Q: The target is the bacterial phage-like element PBSX protein XkdR.

Target sequence: MRLSEAIKHLAVGAVDAESPVELLPAEVVSVSPVEIKLKENSKLIIPEDAIIIPKRMQSGGDDALEPGDRLMTAALTGGQSFFILDKV

Starting antibody Fv: VH: QVQLVQSGAEVKKPGASVKVSCKGSGYTFAHSILHWVRQAPGQRLEWIGEIIPLDGEAKYNQKFKGRVTLTVDISASTAYMELSSLRSEDTAVYYCARPELALEEGKPKYIWGQGTLVTVSS VL: DVVMTQSPLSLPVTPGEPASISCRSSQSLSSDGGNRSVNWYLQKPGQSPQLLIYGNSLRASGVPDRFSGSGSGTDFTLKISRVEAEDVGVYYCMQRSEYPRTFGQGTKVEIK

Modelled complex:
Amino acid sequence: MRLSEAIKHLAVGAVDAESPVELLPAEVVSVSPVEIKLKENSKLIIPEDAIIIPKRMQSGGDDALEPGDRLMTAALTGGQSFFILDKV
Amino acid sequence: QVQLVQSGAEVKKPGASVKVSCKGSGYTFAHSILHWVRQAPGQRLEWIGEIIPLDGEAKYNQKFKGRVTLTVDISASTAYMELSSLRSEDTAVYYCARPELALEEGKPKYIWGQGTLVTVSS
Amino acid sequence: DVVMTQSPLSLPVTPGEPASISCRSSQSLSSDGGNRSVNWYLQKPGQSPQLLIYGNSLRASGVPDRFSGSGSGTDFTLKISRVEAEDVGVYYCMQRSEYPRTFGQGTKVEIK
């Protein structure tokens, strides 16, 4: 009961604290500046300053983004910011 | 309602420093990139830099070479722009701004602070 | 730094007429044809700037269809198909292809 109760408290706290983070596939449409479009809503071209880009994928990085790259993103703040997780 | 509220106008002498604050509300401050832009009277807009509050990483316009520092206090949902070694040509309105996505329209817009007038005069 | 040069710097217009503002960059703004390098902003009197056009040609949220943008490479244009009284203010182009981000001088649009 104590361990199971602790697990329940942690799970309920996570749900109460925040809107869910969504995992959304995207595609790179440009790289200077970086812009992406979501697979499920291609009308929205997300500008670079709404995207958090891992350093390795920035210009000059070991895995720099290229137009047409397929991405998985984490949509934060109800879809106001997009954290690039990786290429897929 | 997303808002950016800046600190009030300041008058400074040449050689002094100024620290302008920008408090965000109505969104998760840590997750949104914040830009700083200034406009001298009758002159063009000028990009100062940008900061990612999540890790405090900033990019700067080299024009300000070592005179500008961008910082954040995530717990206070506040960003700061400090400009040192002030000169008369630093007299300007200073703005903070962030992107906002109108997801139903599928289009971006920007939320701007109201601006902070910094006057540098002897 | 990329220099952005606007023309004209002052544009008096009659309501209902079209207007066109040109912006030229000191170097080509494209790794992929320049399609997404330029934003346009309007600063109405006494207000903070507002985004009109991003990525050369895409309208920002809440921007009427009378505003359109075009261009690539070094030459970019903002058009207003029918100017309204609420369109007065200073229009700025901004390049976002390179750091630092840089703005044009501004074009003051006013009713004559």
């Amino acid at each position: 009961m104590r361990l199971s109760e602790a697990i329940k408290h942690l799970a309920v706290g996570a749900v109460d604290a925040e809107s869910p983070v969504e995992l959304l596939p995207a595609e790179v449409v440009s790289v200077s500046p970086v812009e992406i479009k979501l697979k499920e809503n291609s009308k929205l071209i997300i500008p670079e300053d709404a995207i958090i880009i891992p350093k390795r994928m920035q210009s000059g990085g070991d895995d720099a983004l290229e137009p047409g790259d397929r991405l998985m993103t984490a949509a934060l703040t109800g879809g106001q910011s997009f954290f690039i997780l990786d290429k897929v | 309602q997303v808002q950016l509220v800046q600190s009030g106008a300041e008058v400074k002498k040449p050689g002094a420093s100024v620290k302008v604050s920008c408090k965000g509300s109505g969104y998760t401050f840590a997750h949104s990139i914040l830009h700083w832009v200034r406009q001298a009277p009758g002159q063009r807009l000028e990009w100062i830099g940008e900061i990612i509050p999540l890790d405090g990483e900033a990019k700067y316009n080299q024009k300000f070479k070592g005179r500008v520092t961008l910082t954040v206090d995530i717990s206070a949902s506040t960003a700061y722009m400090e400009l040192s070694s002030l000169r008369s040509e630093d007299t300007a309105v200073y703005y903070c701004a962030r992107p906002e996505l109108a997801l139903e329209e599928g289009k971006p817009k920007y939320i701007w602070g109201q601006g902070t007038l910094v006057t540098v005069s002897s | 730094d990329v220099v952005m040069t606007q023309s004209p710097l002052s544009l008096p217009v009659t309501p209902g007429e079209p207007a066109s503002i040109s912006c030229r960059s000191s170097q080509s703004l494209s790794s992929d044809g320049g399609n997404r390098s330029v934003n346009w902003y309007l600063q109405k009197p006494g207000q903070s700037p507002q985004l009109l056009i991003y990525g050369n040609s895409l309208r920002a949220s809440g921007v009427p269809d009378r505003f359109s943008g075009s261009g690539s490479g070094t030459d970019f244009t903002l058009k207003i198909s029918r100017v309204e009284a609420e369109d007065v203010g200073v229009y700025y182009c901004m390049q976002r292809s390179e750091y630092p981000r840089t703005f044009g001088q501004g074009t003051k649009v006013e009713i004559k």

All structures and binding effects here are inferred by computation, not observed.

The first step is L:S31A (H: and L: mark the heavy and light chains, each numbered sequentially; target residues have no prefix). This CDR-L1 serine only grazes S32. What happens?

A: Predicted binding is about the same, so the parent sequence, the best so far, stays. Alanine makes no steady contact, and L:Y54 loses its hydrogen bond to the I45 backbone. The serine hydroxyl seems dispensable.

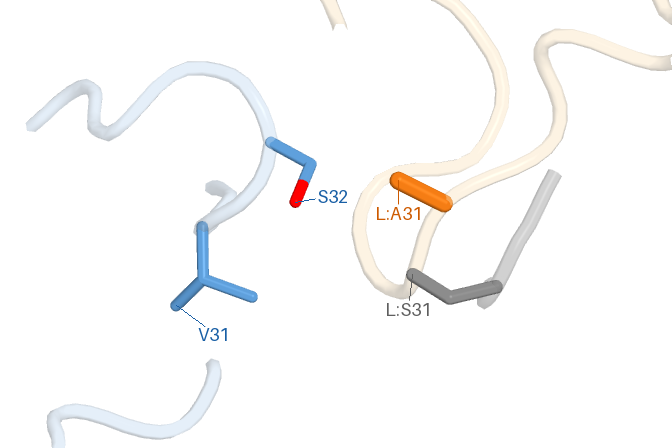
L:S31A beside V31 and S32, with the old side chain gray, the new one orange and target residues blue. In every panel, a dashed line is a polar contact in that particular model; the text follows the consensus of the predictions, so the two can differ.

Q: What about H:P108I, where a CDR-H3 proline rests against P47?

A: The predicted effect is positive, and the mutation is kept. Isoleucine still meets P47, while H:D55 reaches M1 and H:E57 forms a salt bridge with K55. Replacing the rigid proline may let the antibody settle differently while preserving a nonpolar contact.

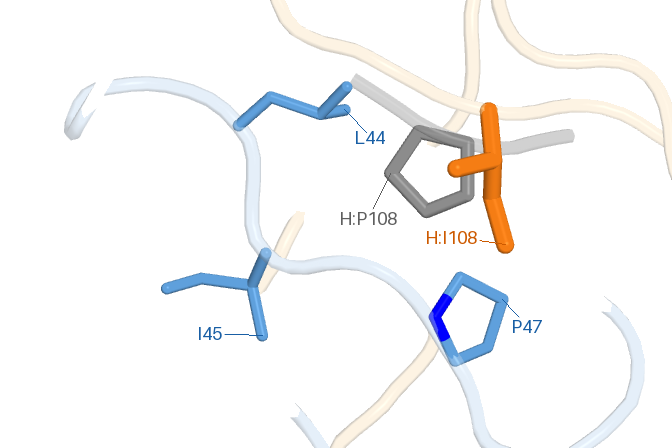
H:P108I with L44, I45 and P47.

Q: Next is H:S32L + L:G34S. The CDR-H1 serine brushes S81, and the CDR-L1 glycine has no stable contact.

A: The pair is predicted to strengthen binding and joins the parent sequence. Leucine packs against A50 and S81, and serine against S30. H:Y27 meets T77, and H:I33 and L:D32 gain hydrogen bonds to the target backbone, although the H:H31–T77 bond and H:P99–A50 contact go. Fuller packing probably helps, but neither mutation can be credited alone.

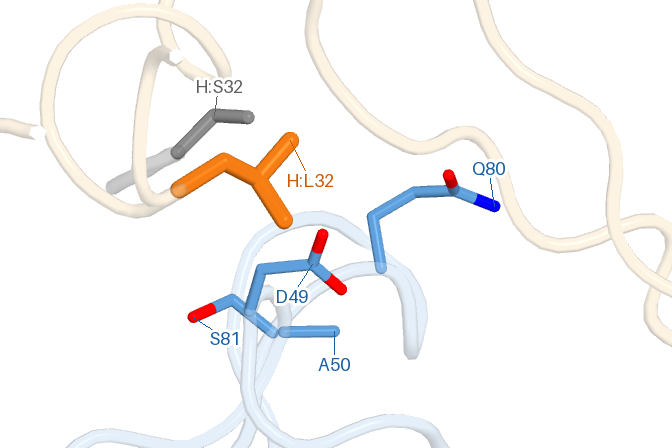
H:S32L with D49, A50, Q80 and S81.

Q: In CDR-L3, L:R96 lies against P33 and forms a salt bridge with E35. How does L:R96H fare?

A: Predicted binding is much weaker. Histidine keeps P33 but loses the bridge, presumably because it is shorter and mostly uncharged. L:Y54 also lets go of I45, and H:L101 of I46.

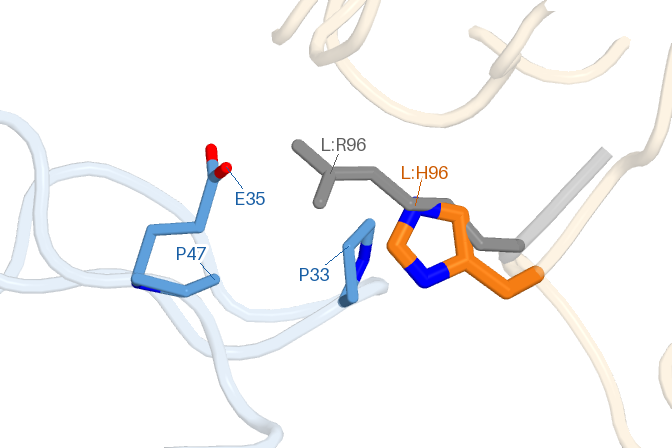
L:R96H near P33, E35 and P47.

Q: And L:L58M, at a CDR-L2 leucine touching I45?

A: The predicted effect is negative. Methionine still touches I45 and L:R36 joins it, but L:Y54 no longer packs there. Branched leucine may organize this hydrophobic patch better than flexible methionine.

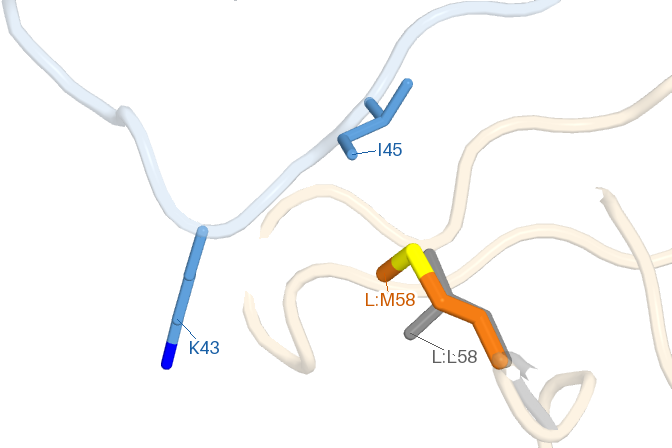
L:L58M beside K43 and I45.

Q: L:Y99F removes a hydroxyl from a CDR-L3 tyrosine that, in the parent sequence, just skims E48. Does that matter?

A: Predicted binding hardly changes, and tyrosine stays. Phenylalanine skims E48 too, suggesting the hydroxyl adds little.

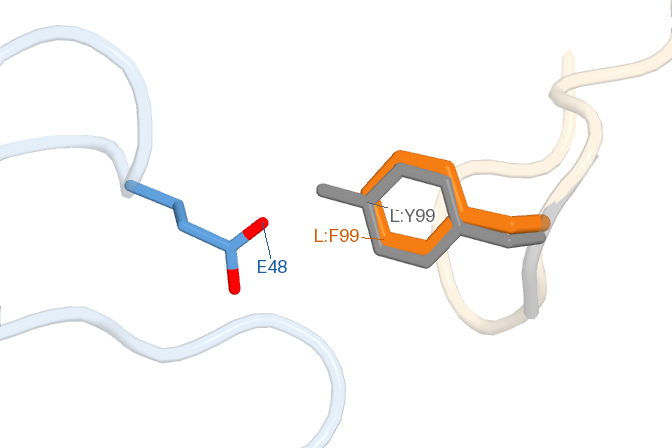
L:Y99F next to E48.

Q: What of H:I33P + L:S34G? The CDR-H1 isoleucine packs against D49, their backbones hydrogen-bonded, and the CDR-L1 serine contacts S30.

A: Together they are predicted to weaken binding greatly. No reliable binding arrangement emerges, so the new contacts are unknown. Proline lacks a backbone NH and restricts loop shape, which could disrupt the bond to D49, but the return to glycine may also contribute.

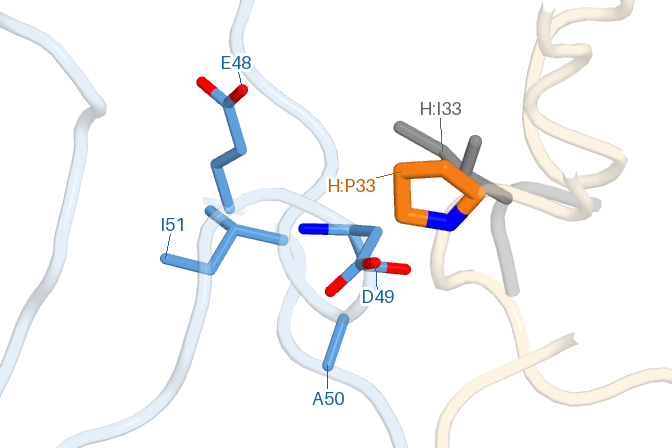
H:I33P overlaid on the parent sequence's pose, with E48, D49, A50 and I51.

Q: L:D32 in CDR-L1 touches V31 and hydrogen-bonds to the backbone of V31 and S32. What does L:D32S do?

A: Its predicted effect is strongly negative. Serine holds no lasting contact, and L:Y54 loses its I45 packing, though H:H31 regains its bond to T77. A carboxylate can accept bonds from neighboring backbone NH groups, which the shorter serine probably cannot span.

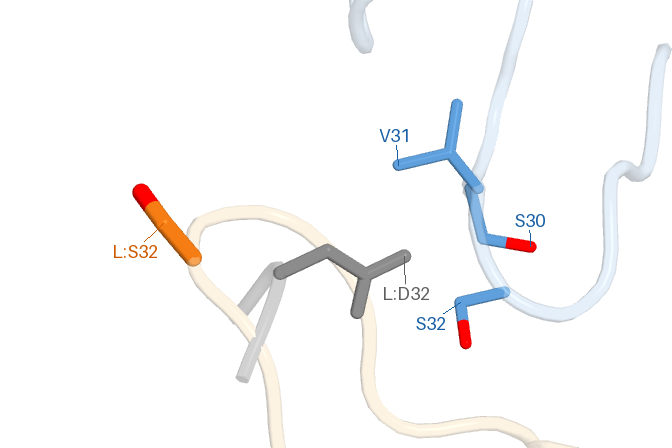
L:D32S with S30, V31 and S32.

Q: How about H:Y110D? This CDR-H3 tyrosine leans on D49 and hydrogen-bonds to it.

A: Predicted binding is far weaker. Aspartate fails to engage the target, and H:E50 ends up near the like-charged E48. The likely cost is trading an aromatic hydrogen-bond donor for a negative charge facing acidic D49.

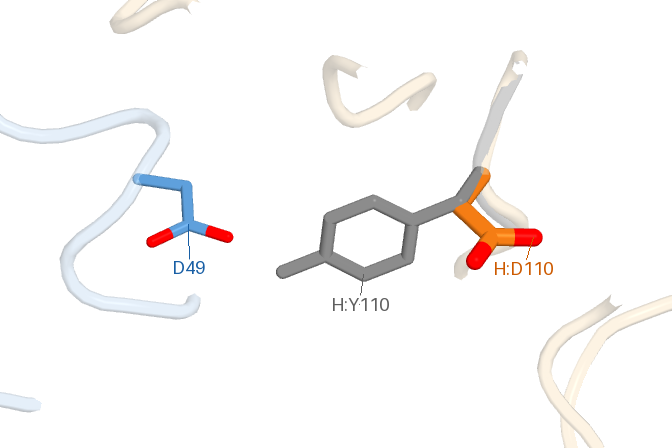
H:Y110D and the target's D49.

Q: Also in CDR-H3, H:L101 sits among I46, P47, A50 and Q80, its backbone bonded to Q80. What follows from H:L101F?

A: It is predicted to weaken binding sharply. Phenylalanine keeps those neighbors and adds F82, but the Q80 bond disappears. H:I33 and H:H35 lose their hold on D49, which pairs with L:R96 instead. The ring may be too bulky, displacing nearby hydrogen bonds.

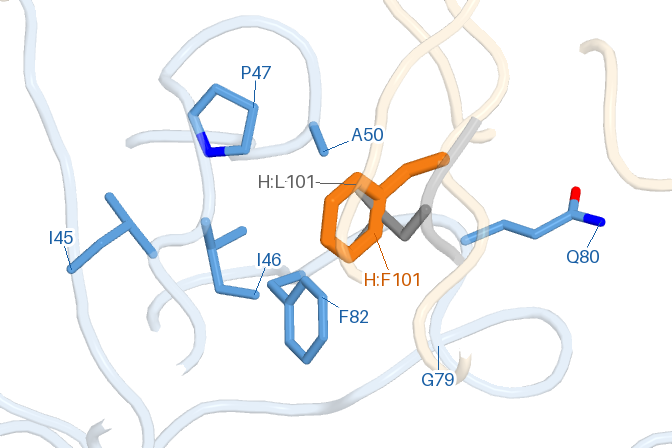
H:L101F among I45, I46, P47, A50, G79, Q80 and F82.

Q: H:H35I replaces a CDR-H1 histidine that hydrogen-bonds to D49. What is the result?

A: The predicted effect is roughly neutral, so histidine remains. Isoleucine packs against D49, and H:I33 loses its backbone bond there, while H:H31 bonds to T77 and H:P99 replaces H:L32 against A50. Gains and losses may cancel.

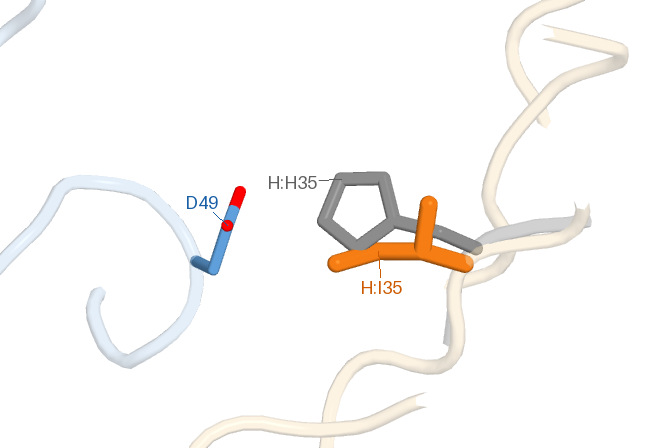
H:H35I beside D49.

Q: And H:Y27L, where a CDR-H1 tyrosine rests on T77?

A: Predicted binding is similar, and the parent sequence stands. Leucine scarcely reaches T77, while the H:L103 backbone gains a bond to N41. The aromatic ring appears nonessential.

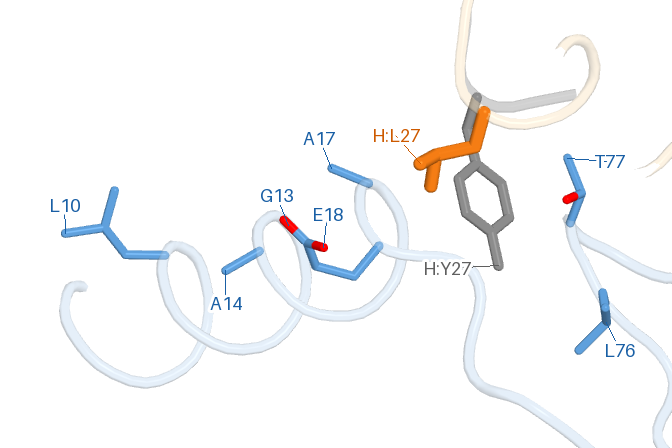
H:Y27L with L10, G13, A14, L76 and T77.

Q: H:I52 in CDR-H2 has no consistent target contact. Does H:I52L change anything?

A: Predicted binding is stronger, and this becomes the parent sequence. Leucine packs against the target's I52. Moving the side-chain branch outward probably brings the two nonpolar surfaces together.

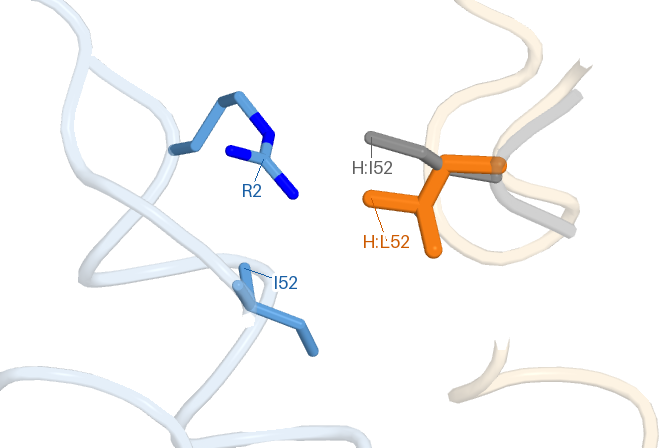
H:I52L with the target's R2 and I52.

Q: What happens with H:G106R, at a CDR-H3 glycine lightly touching K43 and L44?

A: There is little predicted change, and it is not kept. Arginine contacts N41, K43 and L44, but H:L101 loses A50 and F82. That loss and repulsion from K43 may offset the added packing.

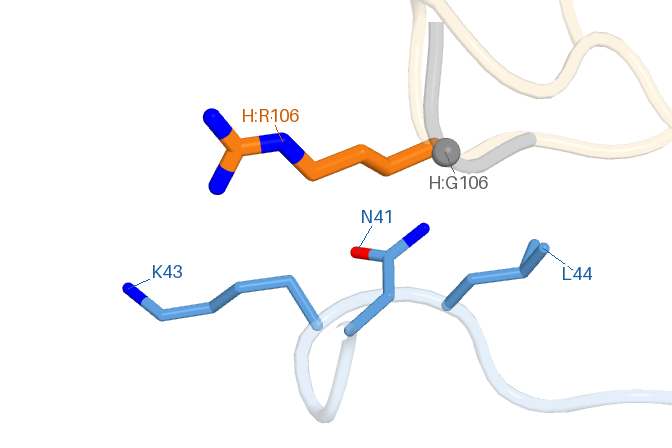
H:G106R near N41, K43 and L44.

Q: H:E57D shortens the CDR-H2 glutamate that forms a salt bridge with K55. How does it compare?

A: Predicted binding is essentially level, so glutamate stays. Aspartate barely reaches K55, which suggests this bridge contributes little.

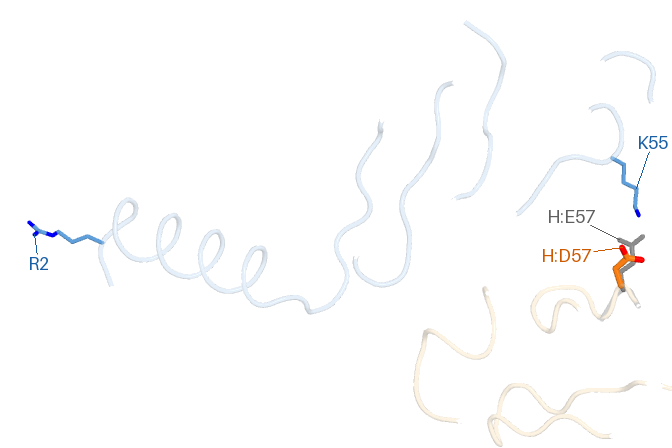
H:E57D with R2 and K55.

Q: Which design ranks best overall?

A: The one carrying H:S32L + H:I52L + H:P108I + L:G34S. Its predicted binding is much stronger than the starting design's, and its interface is confidently modelled.

Its sequence: VH: QVQLVQSGAEVKKPGASVKVSCKGSGYTFAHLILHWVRQAPGQRLEWIGEILPLDGEAKYNQKFKGRVTLTVDISASTAYMELSSLRSEDTAVYYCARPELALEEGKIKYIWGQGTLVTVSS VL: DVVMTQSPLSLPVTPGEPASISCRSSQSLSSDGSNRSVNWYLQKPGQSPQLLIYGNSLRASGVPDRFSGSGSGTDFTLKISRVEAEDVGVYYCMQRSEYPRTFGQGTKVEIK

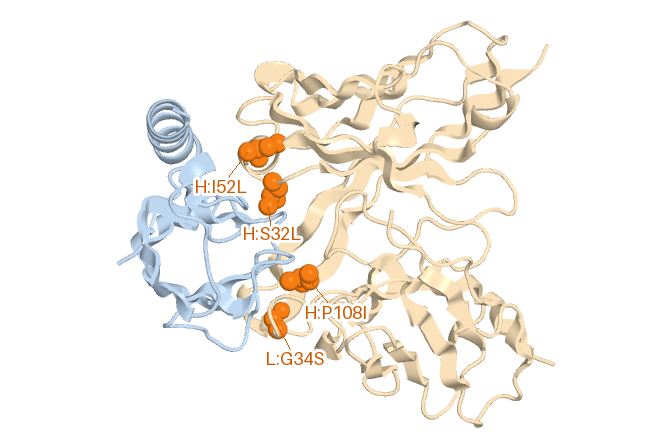
The final complex, with the target pale blue, the binder pale orange and side chains differing from the start as orange spheres.

Q: What does this target want from a binder?

A: The predictions favor three polar anchors: arginine at L:96 for E35, aspartate at L:32 for the V31–S32 backbone, and tyrosine at H:110 for D49. Around them they favor branched nonpolar side chains: leucine at H:101 among I46, P47 and A50, isoleucine at H:108 on P47, and leucines at L:58 on I45 and H:52 on I52. H:L32 and L:S34 are favored as a pair.

They argue against shortening the anchors, an acid at H:110, an aromatic ring at H:101, methionine at L:58 and probably proline at H:33. Positions L:31, L:99, H:27, H:35, H:57 and H:106 tolerate the substitutions tried, without predicted gain.